Designing a minibinder for a bacterial DNA repair methyltransferase

The surface covered here combines two proline-rich loops with a neighbouring helical face. It belongs to methylated-DNA--[protein]-cysteine S-methyltransferase from a Deltaproteobacteria bacterium, and a 63-residue minibinder lies across it with two helices. Every structure and effect described is a computer prediction, with no binding measurements behind it.

Target sequence, possibly one domain of the protein: MGFLKKIETAVIPSPLGNIFIEAREGKLSRLRIDVEMEPIAPPKGVLEKAAGELNLYFARRLSRFSVPTTIPEAASEFQIKVWEAMRAIPYGETRTYGELAKMLETSPRAVGGACRRNPIPILTPCHRVVGKNGLGGFSGQWETGVALYQKEELLKLEAATGFVA

Starting binder: MEEKMVKARREAYKRGVRAANEVVAEVLSAMKGRLGEEEYSEFYKAMTRASRRFKRQLEEEAQ

Backbone model:
């Protein structure tokens, strides 16, 4: 009879509000920015690593996450391909929905739909996918995986001078 | 009551909350590894309690 926890959760403070993080079987599975839940105790295990890397990211001392992540069981093969393509976008760079759509042989609208359903924003950098004429999605704001103000703040952070690589 | 003033107070409140969260995160990160596990846990709880009290004060001032 196994008593190991399958799901762990924590809430950590950040410049974008409290961040909820969840791990399943030792891998980060979900992240939500600006939750109303409050931090209670230090995160443990893989969530400790995730929290540490997020702190370094917000301090502009980390450009690549190494914390292990996992994918929702219900995720489609298409969603997985989009999220993997987003993870390939380097820190401080952006791609358009059209560029990703061309690479994945799909429509920009389909890319936007997958971006909106991103389970782990920041680490899977949906904020680095932008519209041709603005930060919002190809056809509007519903195609972003985070709120527009969060996207703006994340892009400002990555564009700022003073990163210590 | 003017909609413009309500928006300005809400934005100032949000900026204050973000600043407080940033300071708390920085301090907790800096102290990690410098204390024993139980000491750090107590420090963490004290810091997060103080942060909640401060944010409540900011919220009251914004209304």
């Amino acid at each position: 009879m196994g008593f190991l926890k399958k799901i762990e959760t924590a809430v950590i403070p950040s410049p974008l509000g409290n961040i909820f993080i969840e791990a399943r079987e030792g891998k980060l599975s979900r992240l939500r920015i600006d939750v109303e839940m409050e931090p209670i105790a230090p995160p443990k295990g893989v969530l400790e690593k995730a929290a540490g890397e997020l702190n370094l990211y917000f301090a502009r001392r980390l450009s690549r996450f190494s914390v292990p992540t996992t994918i929702p069981e219900a995720a489609s093969e298409f969603q997985i391909k989009v999220w993997e393509a987003m993870r390939a976008i380097p820190y401080g760079e952006t791609r358009t929905y059209g560029e990703l759509a061309k690479m994945l042989e799909t429509s920009p609208r389909a890319v936007g739909g997958a971006c909106r359903r991103n389970p782990i924003p920041i680490l899977t950098p949906c904020h680095r996918v932008v519209g041709k004429n603005g930060l919002g999605g190809f056809s509007g704001q519903w195609e972003t995986g985070v709120a527009l103000y969060q996207k703006e703040e994340l892009l400002k952070l990555e564009a700022a001078t003073g990163f210590v690589a | 009551m003017e909609e413009k003033m309500v928006k300005a107070r809400r934005e100032a409140y949000k900026r204050g909350v973000r600043a407080a969260n940033e300071v708390v995160a920085e301090v907790l990160s800096a102290m990690k590894g410098r204390l024993g596990e139980e000491e750090y846990s107590e420090f963490y709880k004290a810091m997060t309690r103080a942060s909640r009290r401060f944010k409540r004060q900011l919220e009251e001032e914004a209304q």

Each design is made from the reference, the best binder so far, and compared with it. Residues are the binder's unless marked as the target's.

1. Q: In the second helix, E37 grazes target K44 and K55 forms a salt bridge with target E38. Is complex formation predicted to be favoured or disfavoured by E37W with K55S?

A: Strongly disfavoured, and no reliable pose emerges. Removing charges that complement the target may be the cause, though the two mutations cannot be separated.

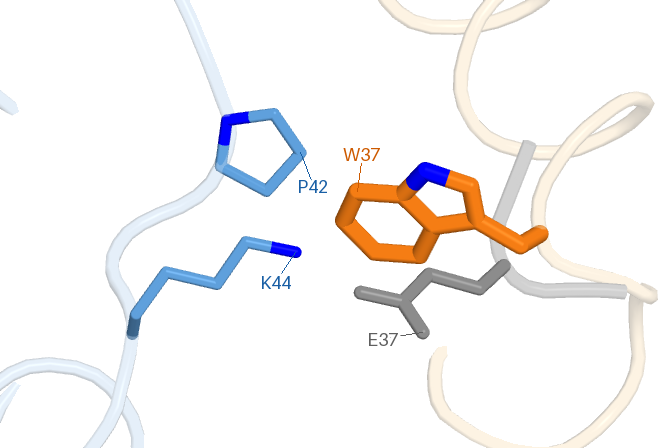
E37W near target P42 and K44, overlaid on the reference pose, with the old side chain gray, the new one orange and target residues blue. In every panel, a dashed line is a polar contact in that particular model; some don't hold up in repeat predictions, and the text doesn't count them.

2. Q: N21, in the first helix, hydrogen-bonds to the backbone of target S14, while the loop residue K32 pairs with target E48 and K55 with target E38. Could N21Y, K32Y and K55T give a tighter hold?

A: No, a much looser hold is predicted, with no trustworthy placement. Giving up two salt bridges and enlarging residue 21 could each contribute.

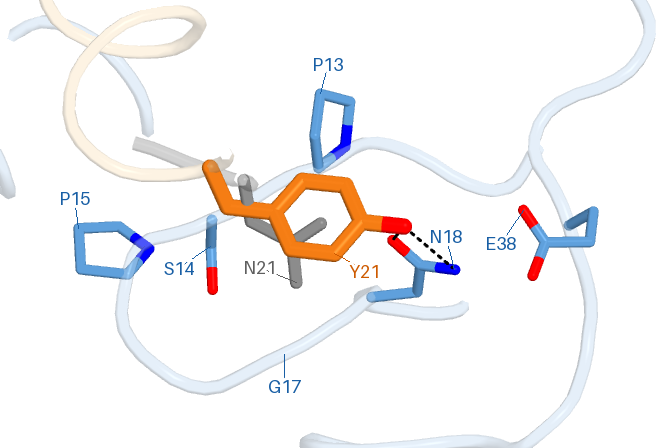
N21Y beside target P13, S14, P15 and N18.

3. Q: R18, in the first helix, rests against target P15. Give me a call on R18E: keep, cut, or indifferent?

A: Cut; predicted binding worsens and the pose becomes uncertain. Glutamate is shorter and oppositely charged, and probably covers the nonpolar proline ring less well than arginine's long stem.

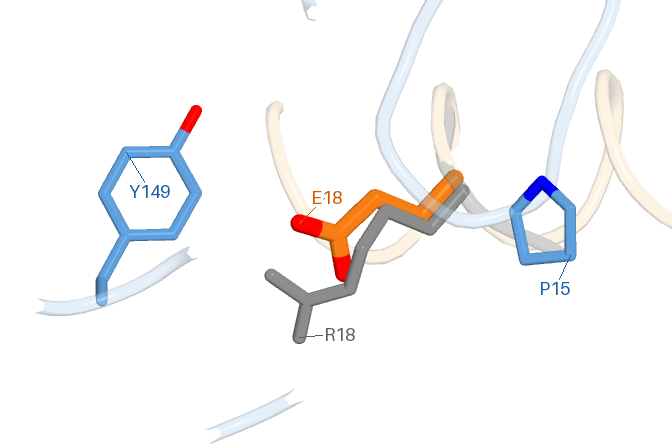
R18E with target P15 and Y149.

4. Q: N21 touches target S14. In the second helix, Y44 lies along target P39 to P43, and R52 contacts target E38 and the P39 backbone. Should I prioritize N21F, Y44W and R52K together?

A: No, deprioritize them; predicted binding falls sharply. With three anchors altered and no dependable pose, the blame cannot be assigned.

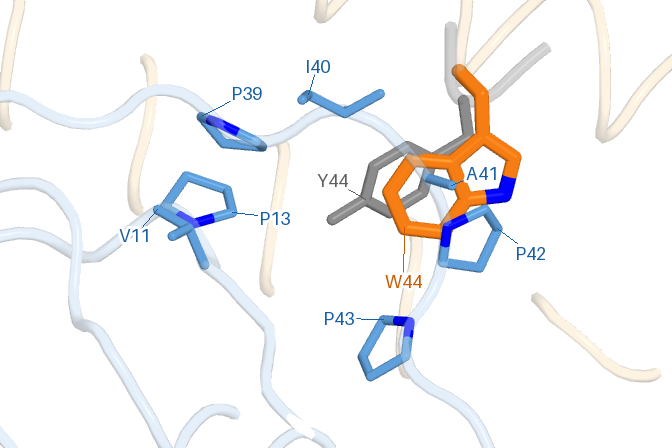
Y44W overlaid on the reference pose, along target P39 to P43.

5. Q: Y44 touches five consecutive target loop residues, three of them prolines. Does Y44L strengthen the hold?

A: No, modelled binding gets far weaker, and the binder finds no convincing position. Aromatic rings stack well against prolines, and leucine probably cannot replace that broad, flat face.

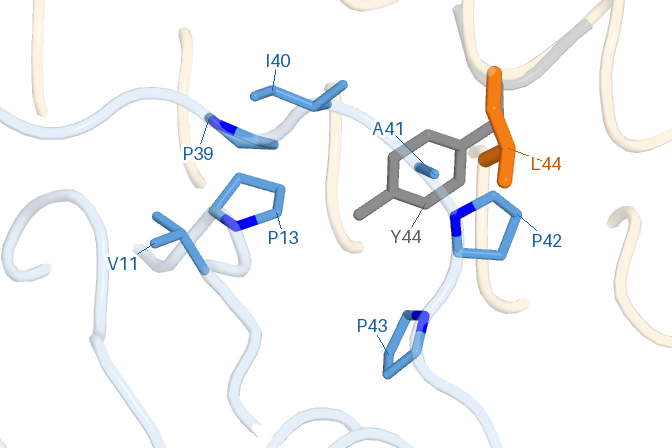
Y44L overlaid on the reference pose, near target P13 and P39 to P43.

6. Q: A25, in the first helix, sits against target P13, and K45, in the second, brushes target I40. Could you say whether A25T with K45R is favourable for binding?

A: Yes, favourable in the prediction, and this becomes the reference. T25 meets target N55 and R45 meets target A41. V24 leaves target P13, but new hydrogen bonds link N21 to target N18 and T48 to the target I40 backbone. Either larger side chain may help seat the helices.

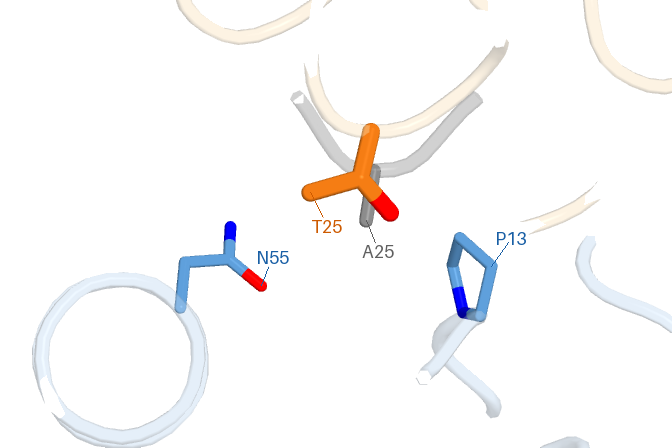
A25T between target P13 and N55.

7. Q: R18 now only skims target P15 and Y149. N21 touches target P13, S14 and N18, and T48, in the second helix, touches target P39 and I40. Is complex formation favoured or disfavoured by R18F, N21H and T48A?

A: Favoured, the model predicts, so all three enter the reference. The pose shifts: F18 nestles against target P15, F58 and L157, H21 lies on target S14 and P15 and hydrogen-bonds to target N55, and A48 meets target P13 and P39. K14 gains a salt bridge to target E153 as K55 loses its own. Better nonpolar packing is a plausible reason, though this design isolates no mutation.

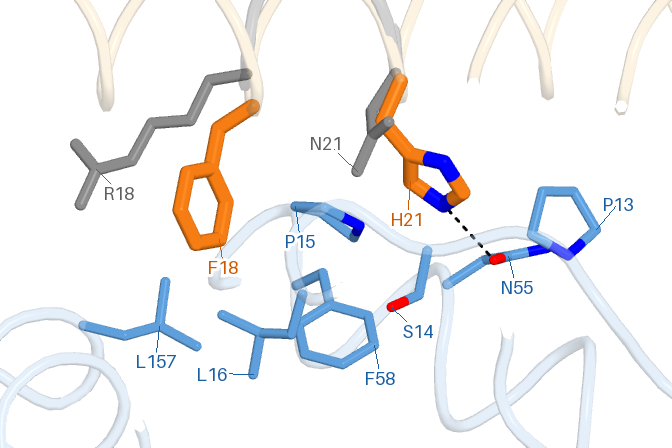
N21H and R18F near target P15, N55, F58 and L157, with the old binder overlaid on the new pose.

8. Q: T25 leans on target N55. Could T25I give a tighter hold?

A: Yes, a tighter hold is predicted, and I25 joins the reference. It still touches target N55, perhaps filling the space better. Elsewhere R52 gains contact with target N18 and hydrogen bonds to the backbone of target V35 and E36, while K14 loses its salt bridge. A small reseating may therefore contribute.

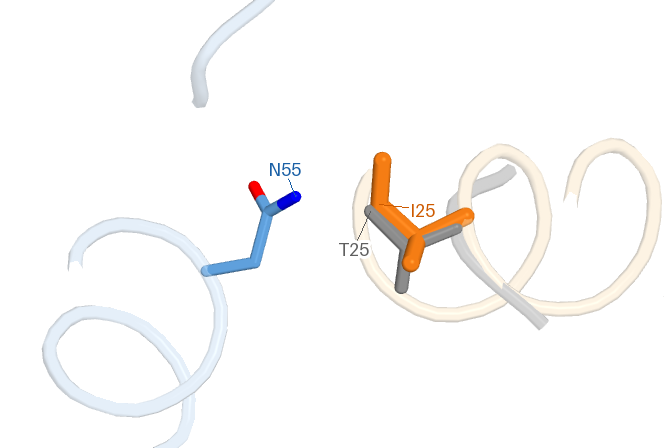
T25I beside target N55.

9. Q: Y44 covers target P39, A41 and P42, while S51, on the same helix, has no lasting target contact. What is the call on Y44W with S51T: keep, cut, or indifferent?

A: Cut; predicted binding worsens greatly. W44 also reaches target I12, P13 and P43, and T51 still has no steady partner. F18 loses target F58 and H21 loses target P13 and S14, suggesting a disturbed first helix.

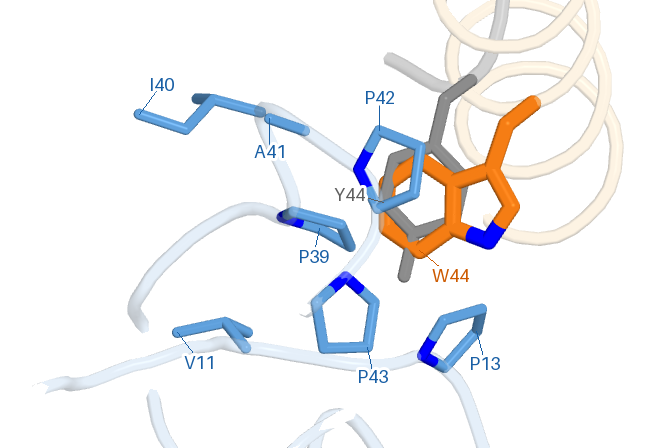
Y44W with target V11, P13 and P39 to P43.

10. Q: With tyrosine again on target P39, A41 and P42, should I prioritize Y44W alone?

A: No; computed binding falls steeply, so this mutation suffices to do the damage. Tryptophan makes the same extra contacts, and K55 loses a hydrogen bond to the target S14 backbone. The contacts do not explain so large a drop, although the bigger ring may fit awkwardly between the loops.

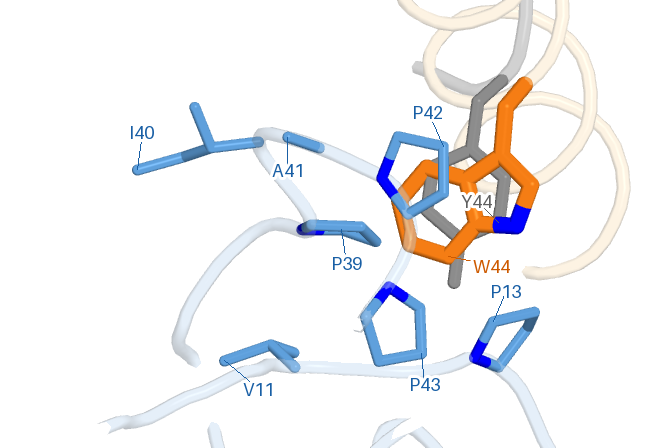
Y44W alone, near target P13, P39, A41 and P42.

11. Q: K14, in the first helix, touches target E153, and Y44 lies on the target's P39 loop. Does K14R with Y44W strengthen the hold?

A: No, binding is predicted to be much weaker. R14 forms a salt bridge with target E153 but approaches the positive target K156. W44 spreads as before, and F18 and H21 lose the same partners as in design 9. Tryptophan is the likely cause.

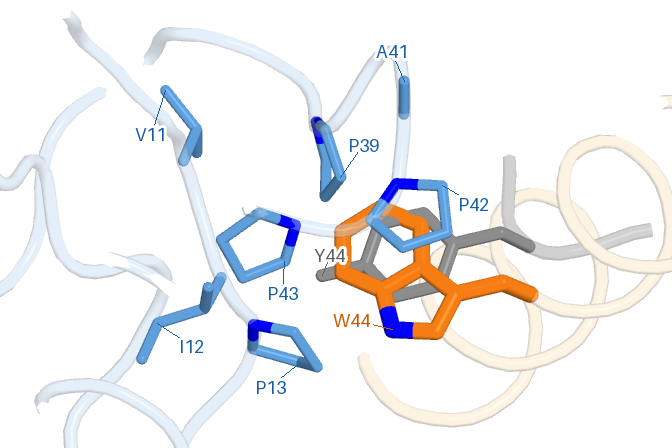
Y44W among target I12, P13, P39, P42 and P43.

12. Q: F18 sits against target P15 and F58. Is restoring the starting arginine, F18R, a favourable change?

A: No, it is predicted to be very unfavourable. R18 keeps target P15 but loses target F58 and brings its charge near target R60. Together with design 3, this suggests that the pocket prefers a nonpolar ring to either charge.

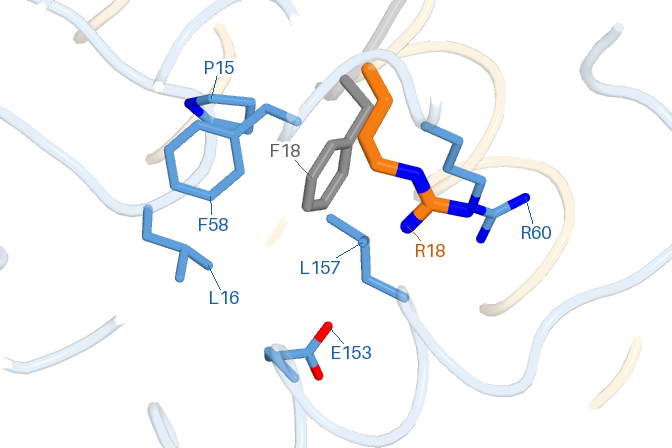
F18R with target P15, F58, R60 and L157.

13. Q: H21 lies along target P13, S14 and P15 and hydrogen-bonds to target N55. Is complex formation favoured or disfavoured by H21D?

A: Heavily disfavoured in the model, which settles on no credible pose. Aspartate lacks the ring and would probably bury a negative charge with nothing to balance it.

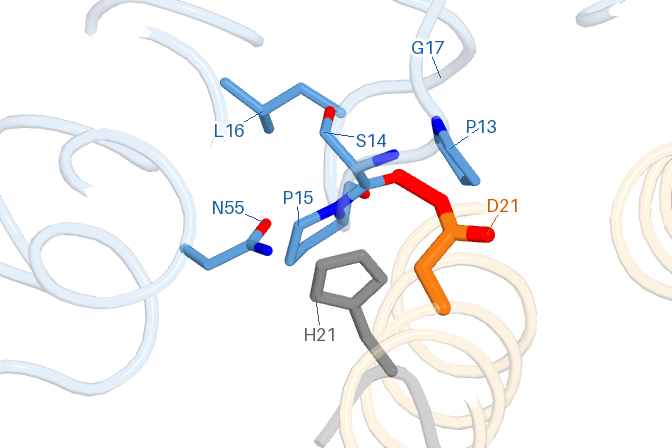
H21D near target P13, S14, P15 and N55.

14. Q: A48 rests on target P39. Could A48Y give a tighter hold?

A: No, the expected hold is far looser. Y48 adds target P13 and hydrogen bonds to target N18 and E38, yet F18 slips off target F58 and H21 off target P13 and S14. Where threonine and alanine fit, tyrosine may act as a wedge.

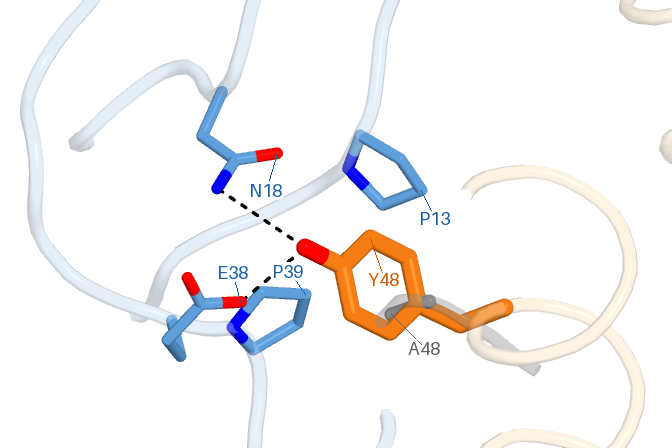
A48Y among target P13, N18, E38 and P39.

15. Q: S41, in the second helix, only grazes target I40, A41 and P42. Keep, cut, or indifferent on S41A?

A: Indifferent; predicted binding is essentially flat, and the reference stands. Alanine brushes target I40 and P42, so the serine hydroxyl seems to add little.

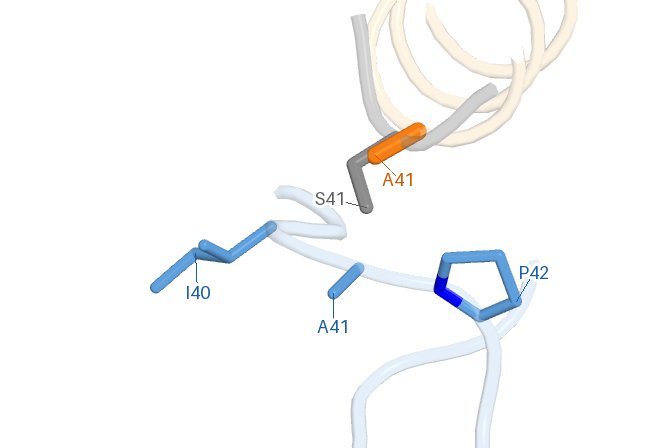
S41A beside target I40, A41 and P42.

16. Q: K14 touches target E153 and Y44 covers target P39, A41 and P42. R52 contacts target N18, bridges to target E36 and E38, and hydrogen-bonds to the target V35 and E36 backbone. Should I prioritize K14R, Y44W and R52K together?

A: No; predicted binding drops a long way. R14 and W44 sit as in design 11, and K52 retains only the bridge to target E38. Lysine offers fewer hydrogen bonds than arginine, but W44 alone could account for the result.

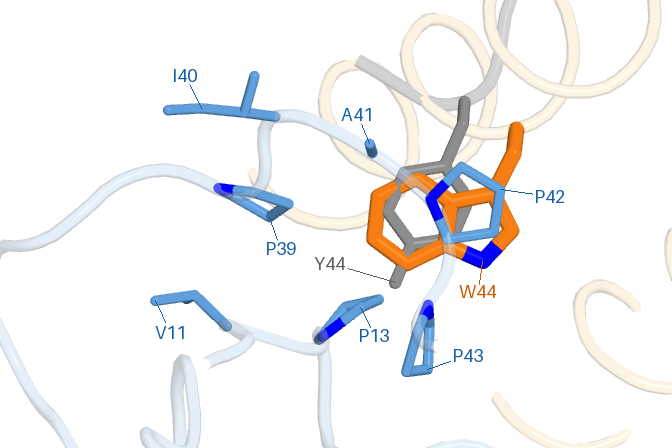
Y44W near target V11, P13 and P39 to P43.

17. Q: H21 spans target P13 to P15 and target N55. Does H21E strengthen the hold?

A: No, modelled binding is far weaker and the placement unreliable. Glutamate's extra reach over aspartate does not help, pointing to the negative charge or the missing ring as the trouble.

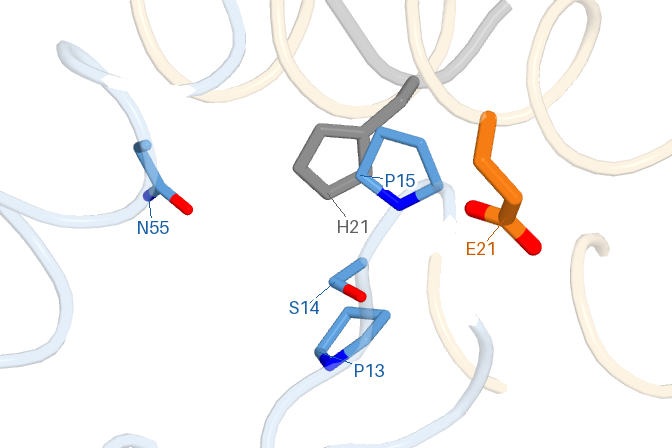
H21E with target P13, S14, P15 and N55.

18. Q: K14 touches target E153, and S41 skims target I40 to P42. Would you call K14R with S41T favourable?

A: Neutral in the prediction, so the reference is unchanged. R14 bridges to target E153 but nears target R60, and T41 settles against target A41 and P42. E11 loses its salt bridge to target K156, so gains and losses may cancel.

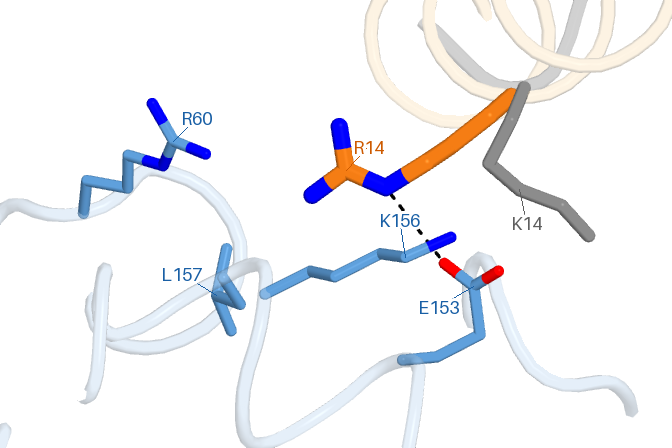
K14R among target R60, E153, K156 and L157.

The best binder overall is design 8, carrying R18F, N21H, A25I, K45R and T48A. It is predicted to bind far better than the start, with a confidently modelled interface.

Final binder: MEEKMVKARREAYKRGVFAAHEVVIEVLSAMKGRLGEEEYSEFYRAMARASRRFKRQLEEEAQ

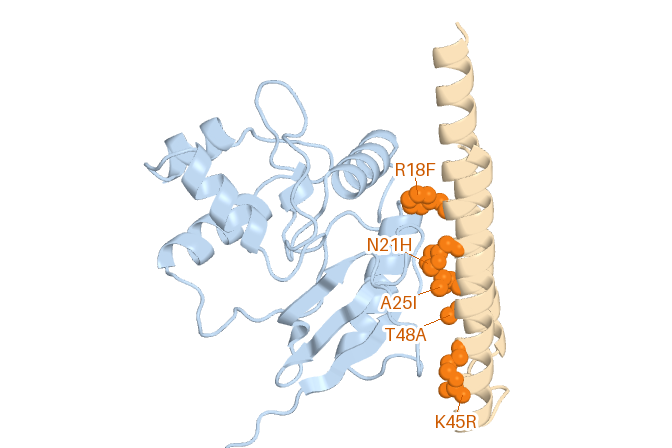
The final complex, with the target pale blue, the binder pale orange and side chains that differ from the start as orange spheres.

For this target, the predictions favor rings against the prolines: phenylalanine at binder position 18 on target P15 and F58, histidine at 21 between target P13 to P15 and N55, and tyrosine at 44 on target P39, A41 and P42. They also favor isoleucine at 25 against target N55 and a small residue at 48 over target P39.

Charged contacts surround this core, with R52 reaching target E36 and E38, K32 target E48, and R45 the target I40 backbone, though none is tested alone. Positions 14 and 41 appear to tolerate conservative mutations. The predictions argue against charge at 18, acids at 21, leucine or tryptophan at 44, and tyrosine at 48. The two bulkier rings touch more of the target yet weaken predicted binding, so fit seems to matter more than added contact.